# Shaping a minibinder for a MOSC domain

The target is a MOSC domain-containing protein from Actinomycetes. Its binding site is built mostly from loops and helices, and mixes several arginines with small nonpolar side chains and a pair of tryptophans. The binder is a 77-residue miniprotein that meets it with a β-sheet and adjoining loops.

Target sequence: MRVVRIATTPVKGMAHVPRRDVALTVDGVPDDRVFCLFETATGRVARTAENPALLACRADWAPPSLTVHTPIGTVTGGVAEAGPVTGDYWGRRVGLNVVDGPWSALLSRYLGREVRLCRRREPGAVIWAGPVSLVTTSSLAELARRTGAPDEDGARFRPTLVVDTPGRPPFCEDAWVGVQLRVGPAVVTVRGALPRCAVVDREPGAGCRDHRVLAALAADRTRAGEIAFGVQGDVVNAGRVTVGAEVALAQPSDTSWMPARPAST

Starting binder sequence: GKEELIEKAKELAEKVIKFLAEKYGLKEEDFTVEMYDFKDSEGDENVLVQLYDKKDNPYVFMVKDLDDGEEIRFIEF

The predicted pose of the binder on its target:
């Protein structure tokens, strides 16, 4: 098995940007979901499914410079933080710093309501699941068969990684829950399946509804009232992962409690 | 049965639309409703309900038929 695609976004809810490589660290993926939008009317961190217009936006983060591209304009500037706010992220209080500059005004006009660009304080603060998400080519091929959607690259599911799984059955990654994966030099523990929302029905670059992917998953992917596709995990051994990197199921090292034979023999 | 579950899902969708319209100052007539009935891997009947407002924002829930009633699971609100 091999990594065939890597993608991230600096701003939560914006388009994933393909990468040649990515650092996987014990604190997650650097430069992934560093920023979010704060909805001033509700005090909430803006959710991707409620803000599908953000799927047509792209961010380029080259610290300290942030560029945001939207259909109505592009803004570049140096990131400077103003002051703290506390956001509500699915009922959890998250620490944020407001980012001064032209991004909030642009994004407020684009979305038609007041939002503020914010930087998360803690790694992973605005990520619901584990910092690394993964789908497989076997699973993507099955969904393409069900829906007629030409989603060869998996971008619709916004994964960190797409793994090529030649000869493996659809949804083979479900069996990896509780297992460690070697991903090039890194090790990821798979923590669970990813519950999906209606955002999977949207074209990944334009954000318009084009296919009924959520419904196509519902019949055989519904468990405990959640519709699952792909898996998420934590990084337990850091490393830089490049497209083409080998992926293999890793076992914990043999726990031989038996002492080694003495070297004197 | 399946037909009864679909009717219950329609009634719930109407109540949810009314609630969302009042909460967010929206018009009930601007909502679109998509429903998908299926049997899950346990053999239980389900209806997936996807509501969309005028700005195309989704509100998604599932109604599952049980022997002693229905279970409602909110996926996205």
């Amino acid at each position: 098995m091999r990594v065939v695609r890597i993608a991230t976004t600096p701003v939560k809810g914006m388009a994933h940007v393909p990468r040649r490589d990515v650092a996987l660290t014990v604190d997650g993926v650097p430069d992934d979901r560093v920023f979010c939008l704060f909805e001033t009317a509700t005090g909430r961190v803006a959710r991707t499914a409620e803000n599908p217009a953000l799927l047509a936006c792209r961010a380029d983060w080259a610290p300290p410079s942030l560029t945001v591209h939207t259909p109505i304009g592009t803004v570049t500037g140096g990131v400077a933080e103003a002051g703290p706010v506390t956001g509500d992220y699915w009922g959890r209080r998250v620490g944020l710093n407001v980012v001064d500059g032209p991004w909030s005004a642009l994004l407020s006009r684009y979305l038609g309501r007041e939002v503020r660009l914010c930087r998360r304080r803690e790694p992973g603060a605005v990520i619901w699941a584990g910092p690394v998400s993964l789908v497989t080519t076997s699973s993507l091929a099955e969904l393409a068969r069900r829906t007629g959607a030409p989603d060869e690259d998996g971008a619709r599911f916004r994964p960190t990684l797409v793994v090529d799984t030649p000869g493996r059955p659809p949804f083979c990654e479900d069996a990896w829950v509780g297992v460690q994966l070697r991903v090039g030099p890194a090790v990821v523990t798979v923590r669970g399946a990813l519950p999906r929302c209606a955002v999977v029905d949207r074209e990944p670059g334009a954000g318009c509804r084009d296919h009924r992917v959520l419904a196509a998953l519902a019949a055989d992917r519904t468990r405990a009232g959640e519709i699952a596709f792909g898996v998420q995990g934590d990084v337990v051994n850091a490393g830089r992962v490049t497209v083409g990197a080998e992926v293999a199921l890793a076992q914990p090292s043999d726990t031989s409690w038996m002492p080694a034979r003495p070297a004197s023999t | 049965g399946k037909e009864e579950l679909i009717e219950k899902a329609k009634e719930l969708a109407e109540k949810v639309i009314k609630f969302l319209a009042e909460k967010y100052g929206l018009k009930e007539e601007d909502f679109t409703v998509e429903m998908y009935d299926f049997k899950d891997s346990e053999g239980d009947e389900n209806v997936l309900v996807q509501l969309y407002d005028k700005k195309d924002n989704p509100y998604v829930f599932m109604v599952k038929d049980l022997d002693d009633g229905e279970e409602i699971r909110f996926i996205e609100f």

All structures here are computed, and whether a change strengthens, weakens or preserves binding is likewise calculated, not measured. Each design is compared with the parent sequence, meaning the best one up to that point.

## 1. E76K

Against the parent sequence, E76K likely ties on binding. The binder's Glu76, in the C-terminal loop, lies against the target's Ala49 and Cys197 and hydrogen-bonds to the backbone of Ala198. Lysine gives these up and rests on the target's Trp90, whose ring is a suitable partner for a long, positively charged side chain. The exchange appears to be even, and Glu76 stays.

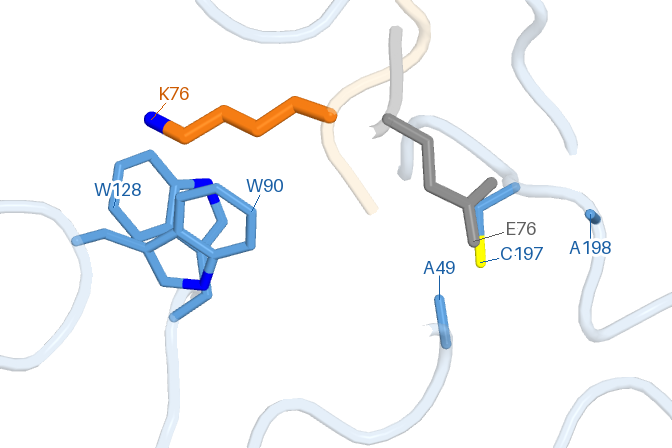
E76K beside the target's Ala49, Trp90, Cys197 and Ala198, with the old side chain gray, the new one orange and target residues blue. These views use one predicted model apiece and draw its polar contacts as dashes; some don't hold up in repeat predictions, and the text doesn't count them.

## 2. Y52W

Predicted affinity decreases following Y52W. The binder's Tyr52, on the second strand, lies against the target's Arg209. Tryptophan keeps that contact, but the salt bridge from the binder's Glu34 to the same arginine disappears. The larger ring may disturb the way Arg209 is shared among its partners. The change is dropped.

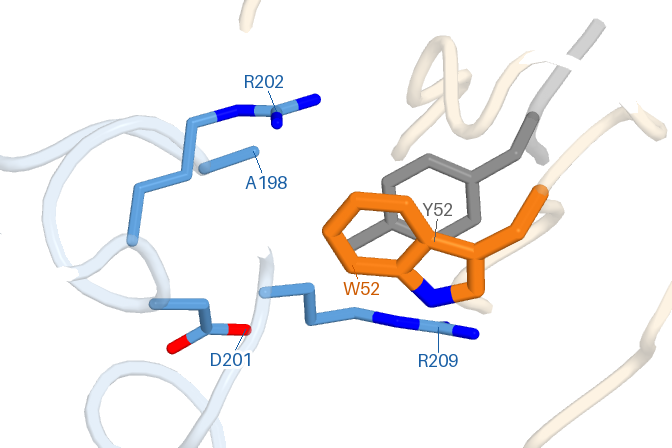
Y52W with the target's Asp201, Arg202 and Arg209.

## 3. E34R

E34R is expected to weaken binding greatly. On the binder's first strand, Glu34 forms salt bridges with the target's Arg209 and Arg212. Arginine replaces that attraction with a positive charge close to Arg209, and repulsion is a likely cost.

The effects spread along the sheet: the binder's Phe38 leaves the target's Thr222, and its Leu48 and Met62 leave the target's Ile227. A new backbone hydrogen bond between binder Ser41 and target Ala219 evidently does not compensate. Glu34 is retained.

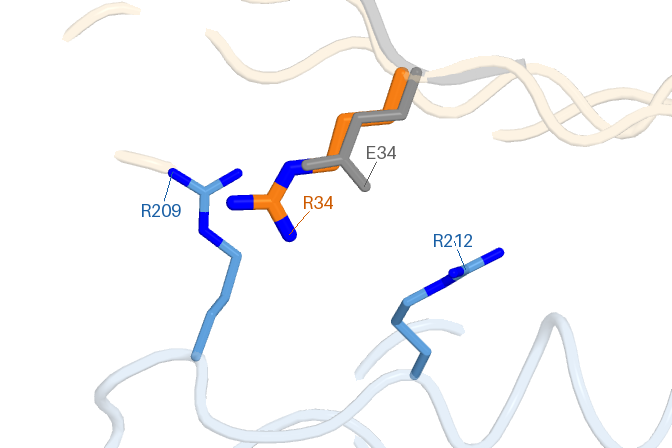
E34R with the target's Arg209 and Arg212.

## 4. Y36Q, I75V, E76D and F77M

As a variant of the parent sequence, the design with Y36Q, I75V, E76D and F77M is a weaker predicted binder. On the first strand, Gln36 keeps the tyrosine's contact with the target's Ala215 and adds a hydrogen bond to its backbone. In the binder's tail, Val75 is as peripheral as the isoleucine it replaces. Asp76 trades the target's Ala49, Cys197 and Ala198 for Trp90, while Met77 gives up a backbone hydrogen bond to the target's Arg47 and settles against Trp90, Trp128 and Pro195.

Elsewhere, the binder's Ser41 gains a backbone hydrogen bond with target Thr222 and its Met62 reaches target Gly225, but its Leu48 loses target Ile227. This mixture of gains and losses points to no single cause, and none of the changes is kept.

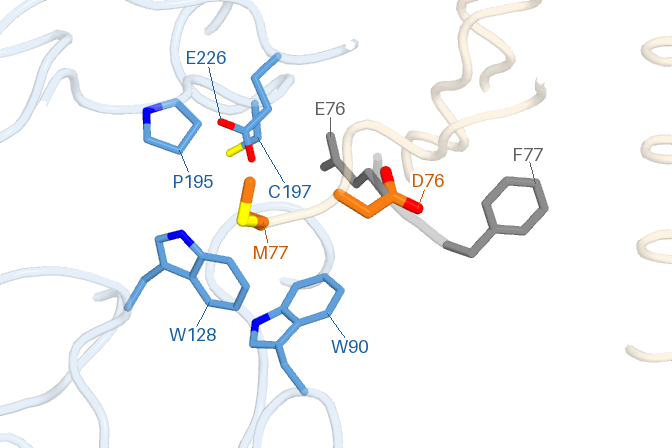
F77M and E76D near the target's Trp90, Trp128, Pro195 and Cys197, with the old binder laid onto the new pose.

## 5. E34K

Against the parent sequence, E34K likely loses on binding by a wide margin. The binder can no longer be placed reliably, so the lysine's contacts are unknown. Both positive replacements for Glu34 fare badly, which suggests that the target's Arg209 and Arg212 need an opposite charge here. The parent sequence stands.

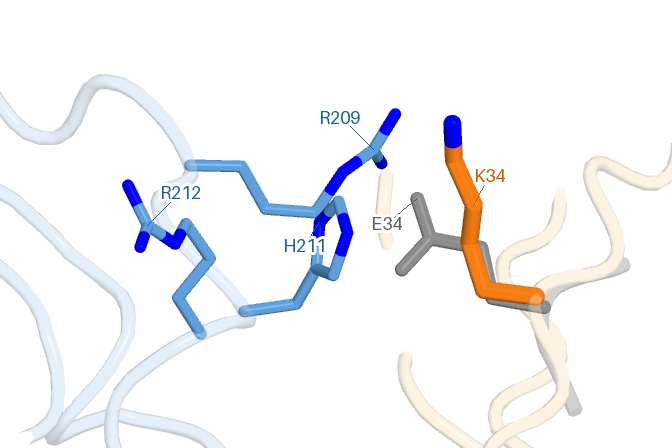
E34K with the target's Arg209, His211 and Arg212.

## 6. Y52N

Following Y52N, computed affinity falls steeply, and no dependable binding arrangement emerges. Asparagine is short and polar, without the flat ring that the binder's Tyr52 offers to the target's Arg209. Together with the tryptophan result, this suggests a need for a ring of suitable size. Tyr52 remains.

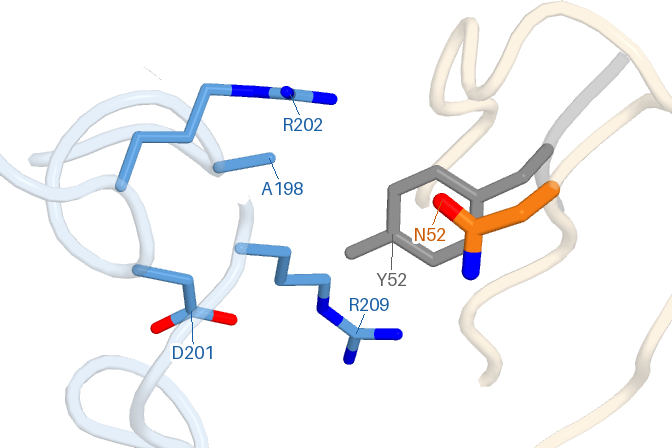
Y52N with the target's Asp201, Arg202 and Arg209.

## 7. D56Y

D56Y is expected to weaken binding severely. The binder's Asp56, on the third strand, forms salt bridges with the target's Arg202 and Arg209, and its backbone hydrogen-bonds to Arg202. With tyrosine, the position of the binder becomes uncertain. A bulky, neutral ring presumably cannot stand in for a compact carboxylate serving both arginines, and the change is discarded.

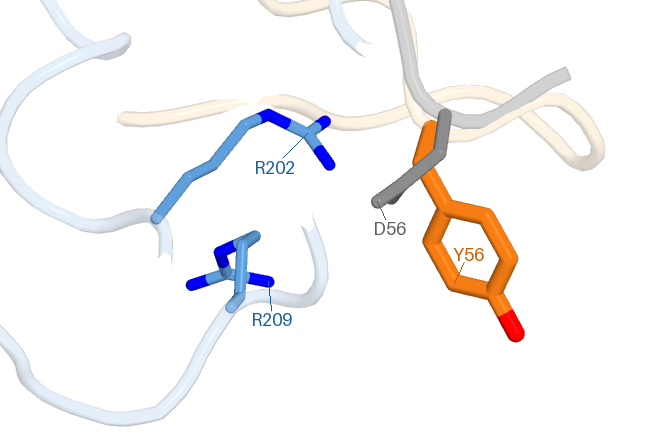
D56Y with the target's Arg202 and Arg209.

## 8. R73K

The R73K variant is predicted to bind about as well as the parent sequence. The binder's Arg73, on the fourth strand, rests against the target's Gly225. Lysine does the same and adds a hydrogen bond to the backbone of the target's Ala224. Either long, basic side chain seems to suit this loop, and the added bond brings no clear advantage. Arg73 stays.

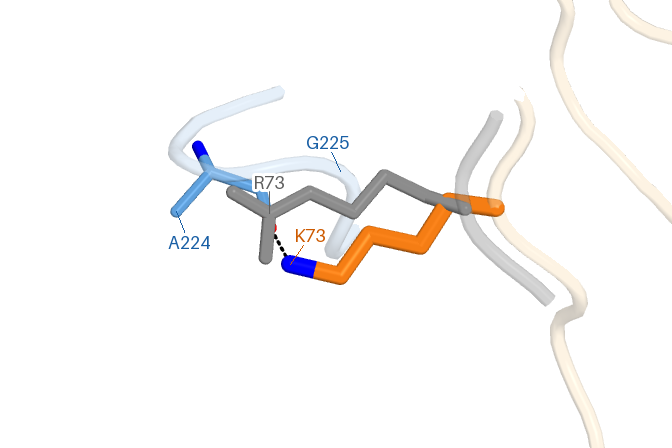
R73K with the target's Ala224 and Gly225.

## 9. S41L

Against the parent sequence, S41L likely wins on binding. Ser41, in a binder loop, only grazes the target's Ala219 and Thr222. Leucine lies along the target's Asp220, Arg221, Thr222 and Arg223, and its backbone hydrogen-bonds to that of Thr222. The neighbouring binder residue, Glu42, gains a hydrogen bond to the backbone of target Ala224.

Although this stretch of the target is polar, its side chains have hydrocarbon portions that leucine can cover. That probably helps seat the two loops together. S41L becomes part of the parent sequence.

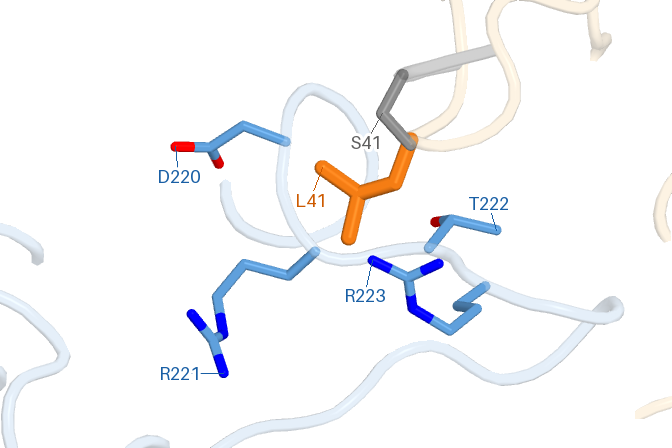
S41L with the target's Asp220, Arg221, Thr222 and Arg223.

## 10. Y52F

With the updated parent sequence as reference, predicted affinity decreases following Y52F. Phenylalanine still meets the target's Arg209, and the binder's Phe77 gains contact with target Trp90, but the hydrogen bond from binder Gln50 to target Asp201 is lost. Only a hydroxyl has been removed, so that group may help organise the polar surroundings, although the contacts do not show how. Tyrosine is kept.

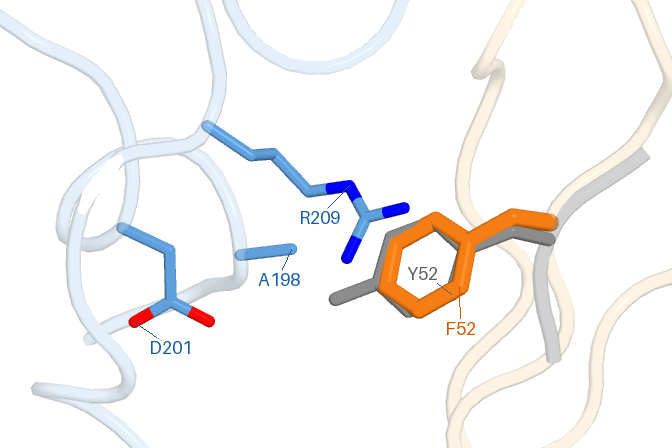
Y52F with the target's Ala198, Asp201 and Arg209.

## 11. L48F, Y52P, V60F and E76D

Together, L48F, Y52P, V60F and E76D are expected to weaken binding greatly, and the modelled complex is too uncertain to yield contacts. In the parent sequence, the binder's Leu48 fits against the target's Leu214, Ala215 and Ile227, while its Val60 just reaches Ala198 and Leu214. Phenylalanines at these strand positions could crowd that patch.

Proline at binder position 52 removes the ring facing target Arg209 and is poorly suited to a strand. Asp76 shortens the side chain that reaches the backbone of target Ala198. These effects cannot be separated, and the whole set is dropped.

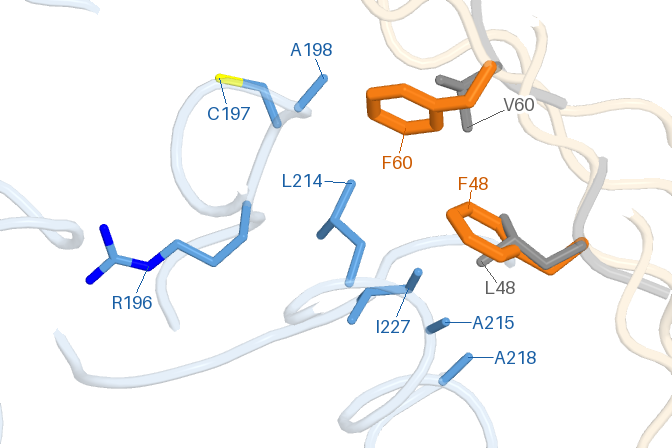
L48F and V60F with the target's Ala198, Leu214, Ala215 and Ile227.

## 12. K39S, L41R, Y52F and N57F

The variant carrying K39S, L41R, Y52F and N57F is a much weaker predicted binder than the parent sequence. Ser39, like the lysine before it, only brushes the target's Ala219. Phe57 makes fuller contact with target Glu50 than asparagine does, and Phe52 remains against target Arg209.

Arg41 keeps the target's Asp220 and Arg223 but loses Arg221 and Thr222, and brings a like charge close to Arg223. The binder's Asp40 and Glu42 also lose their respective holds on target Thr222 and Ala224. Loosening of this loop plausibly adds to the penalty seen for Y52F alone, though L41R is not tested separately. Nothing is carried forward.

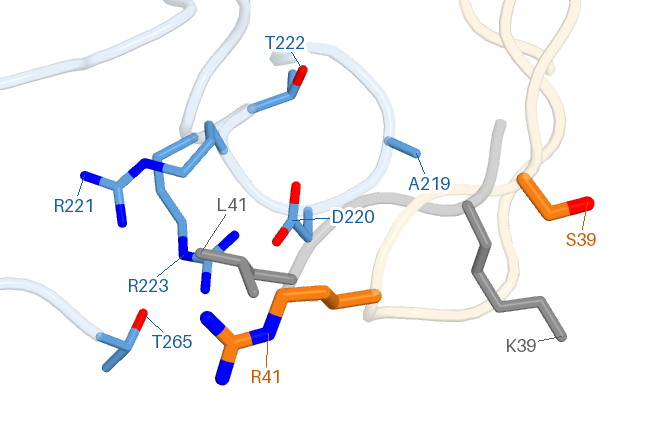
L41R and K39S with the target's Ala219, Asp220, Thr222 and Arg223.

## 13. E42W

Against the parent sequence, E42W likely loses heavily on binding. The binder's Glu42 hydrogen-bonds to the backbone of target Ala224, whereas tryptophan lies against Arg261, near the target's C-terminus. The binder's Phe38 and Asp40 lose target Thr222, and its Leu41 loses target Arg221.

New contacts join binder Tyr36 to target Arg212, binder Arg73 to target Ala224 and binder Phe77 to target Glu226. They apparently cannot offset a loop unsettled by the bulky ring, so Glu42 stays.

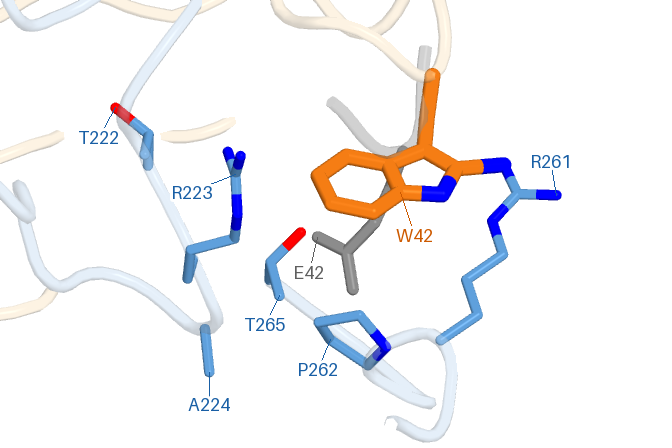
E42W with the target's Thr222, Ala224 and Arg261.

## 14. K39S, D40A, Y52R and V60P

Following K39S, D40A, Y52R and V60P, computed affinity drops sharply, and the binder has no trustworthy placement. Binder positions 39 and 60 make only marginal contact in the parent sequence, but proline at 60 could distort the third strand. Ala40 trims a side chain that touches the target's Thr222, and Arg52 would set a positive charge opposite the target's Arg209. Any of these may contribute, and none is kept.

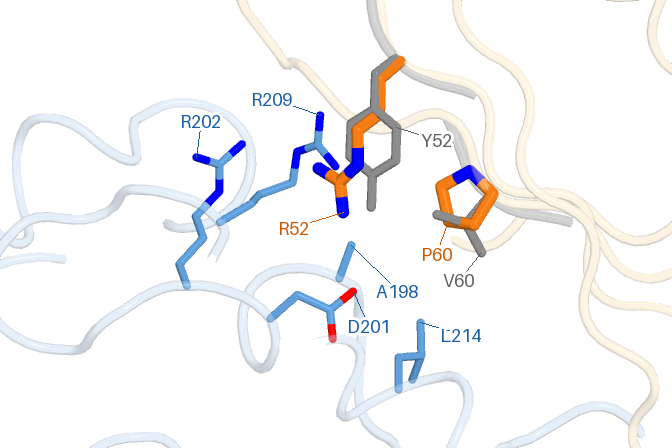
Y52R and V60P near the target's Ala198, Arg202, Arg209 and Leu214, with the variant laid onto the earlier design's pose.

## 15. K23E, N57I, E76K and F77D

The combination of K23E, N57I, E76K and F77D is expected to improve binding. Position 23, in the binder's helix, has no persistent target contact before or after. On the third strand, Asn57 only skims the target's Glu50, while isoleucine sits against both Glu50 and Pro52. Lys76 leaves the target's Cys197 and Ala198 for the rings of Trp90 and Trp128.

The binder's terminal Phe77 is only loosely engaged with target Arg47 and Glu50. Aspartate nestles among the target's Arg47, Thr48, Ala49 and Cys197. Its side chain hydrogen-bonds to the backbone of Thr48 and Ala49, and its own backbone to the target's Lys12 and Tyr89. A small acidic residue seems well matched to this pocket of hydrogen-bond donors.

Binder Glu42 also gains contact with target Arg223, while binder Asp56 keeps its salt bridges but no longer lies against target Arg209. E76K alone was neutral in an earlier parent sequence, and the other changes are not isolated, so the credit belongs to the set. All four are carried forward.

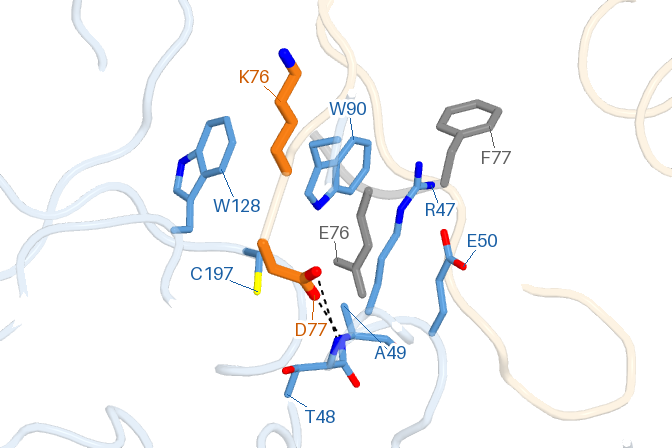
F77D and E76K with the target's Arg47, Thr48, Ala49, Trp90, Trp128 and Cys197, with the old binder laid onto the new pose.

## The resulting binder

Design 15 is the best overall, differing from the start by K23E, S41L, N57I, E76K and F77D. Its interface is modelled with confidence, and it is predicted to bind far better than the starting design.

Final binder sequence: GKEELIEKAKELAEKVIKFLAEEYGLKEEDFTVEMYDFKDLEGDENVLVQLYDKKDIPYVFMVKDLDDGEEIRFIKD

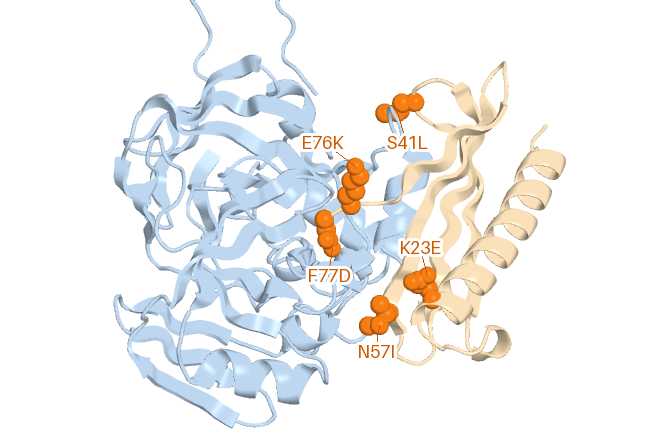
The whole final complex, with the target pale blue, the binder pale orange and the side chains that differ from the start as orange spheres.

## What the target wants

The predictions favor acidic residues at binder positions 34 and 56, facing the target's Arg202, Arg209 and Arg212. Beside them, tyrosine at binder position 52 outperforms tryptophan, phenylalanine and asparagine. The binder's Tyr36, Phe38, Leu48 and Met62 cover the largely nonpolar surface around the target's Ala215, Ala218 and Ile227, although none is varied alone.

Along the target's Asp220 to Ala224, the favored binder loop has a hydrophobic leucine at 41 and a hydrogen-bonding glutamate at 42, while binder position 73 accepts arginine or lysine. At the other end of the site, the favored combination places the binder's Ile57 against target Pro52, its Lys76 against the tryptophans and its Asp77 in the polar pocket by target Thr48.

The predictions argue against positive charge at binder position 34, bulky rings at 42 or 56 and any tested replacement of Tyr52. Strand prolines and arginine at 41 or 52 also appear unwise, though they occur only alongside other changes.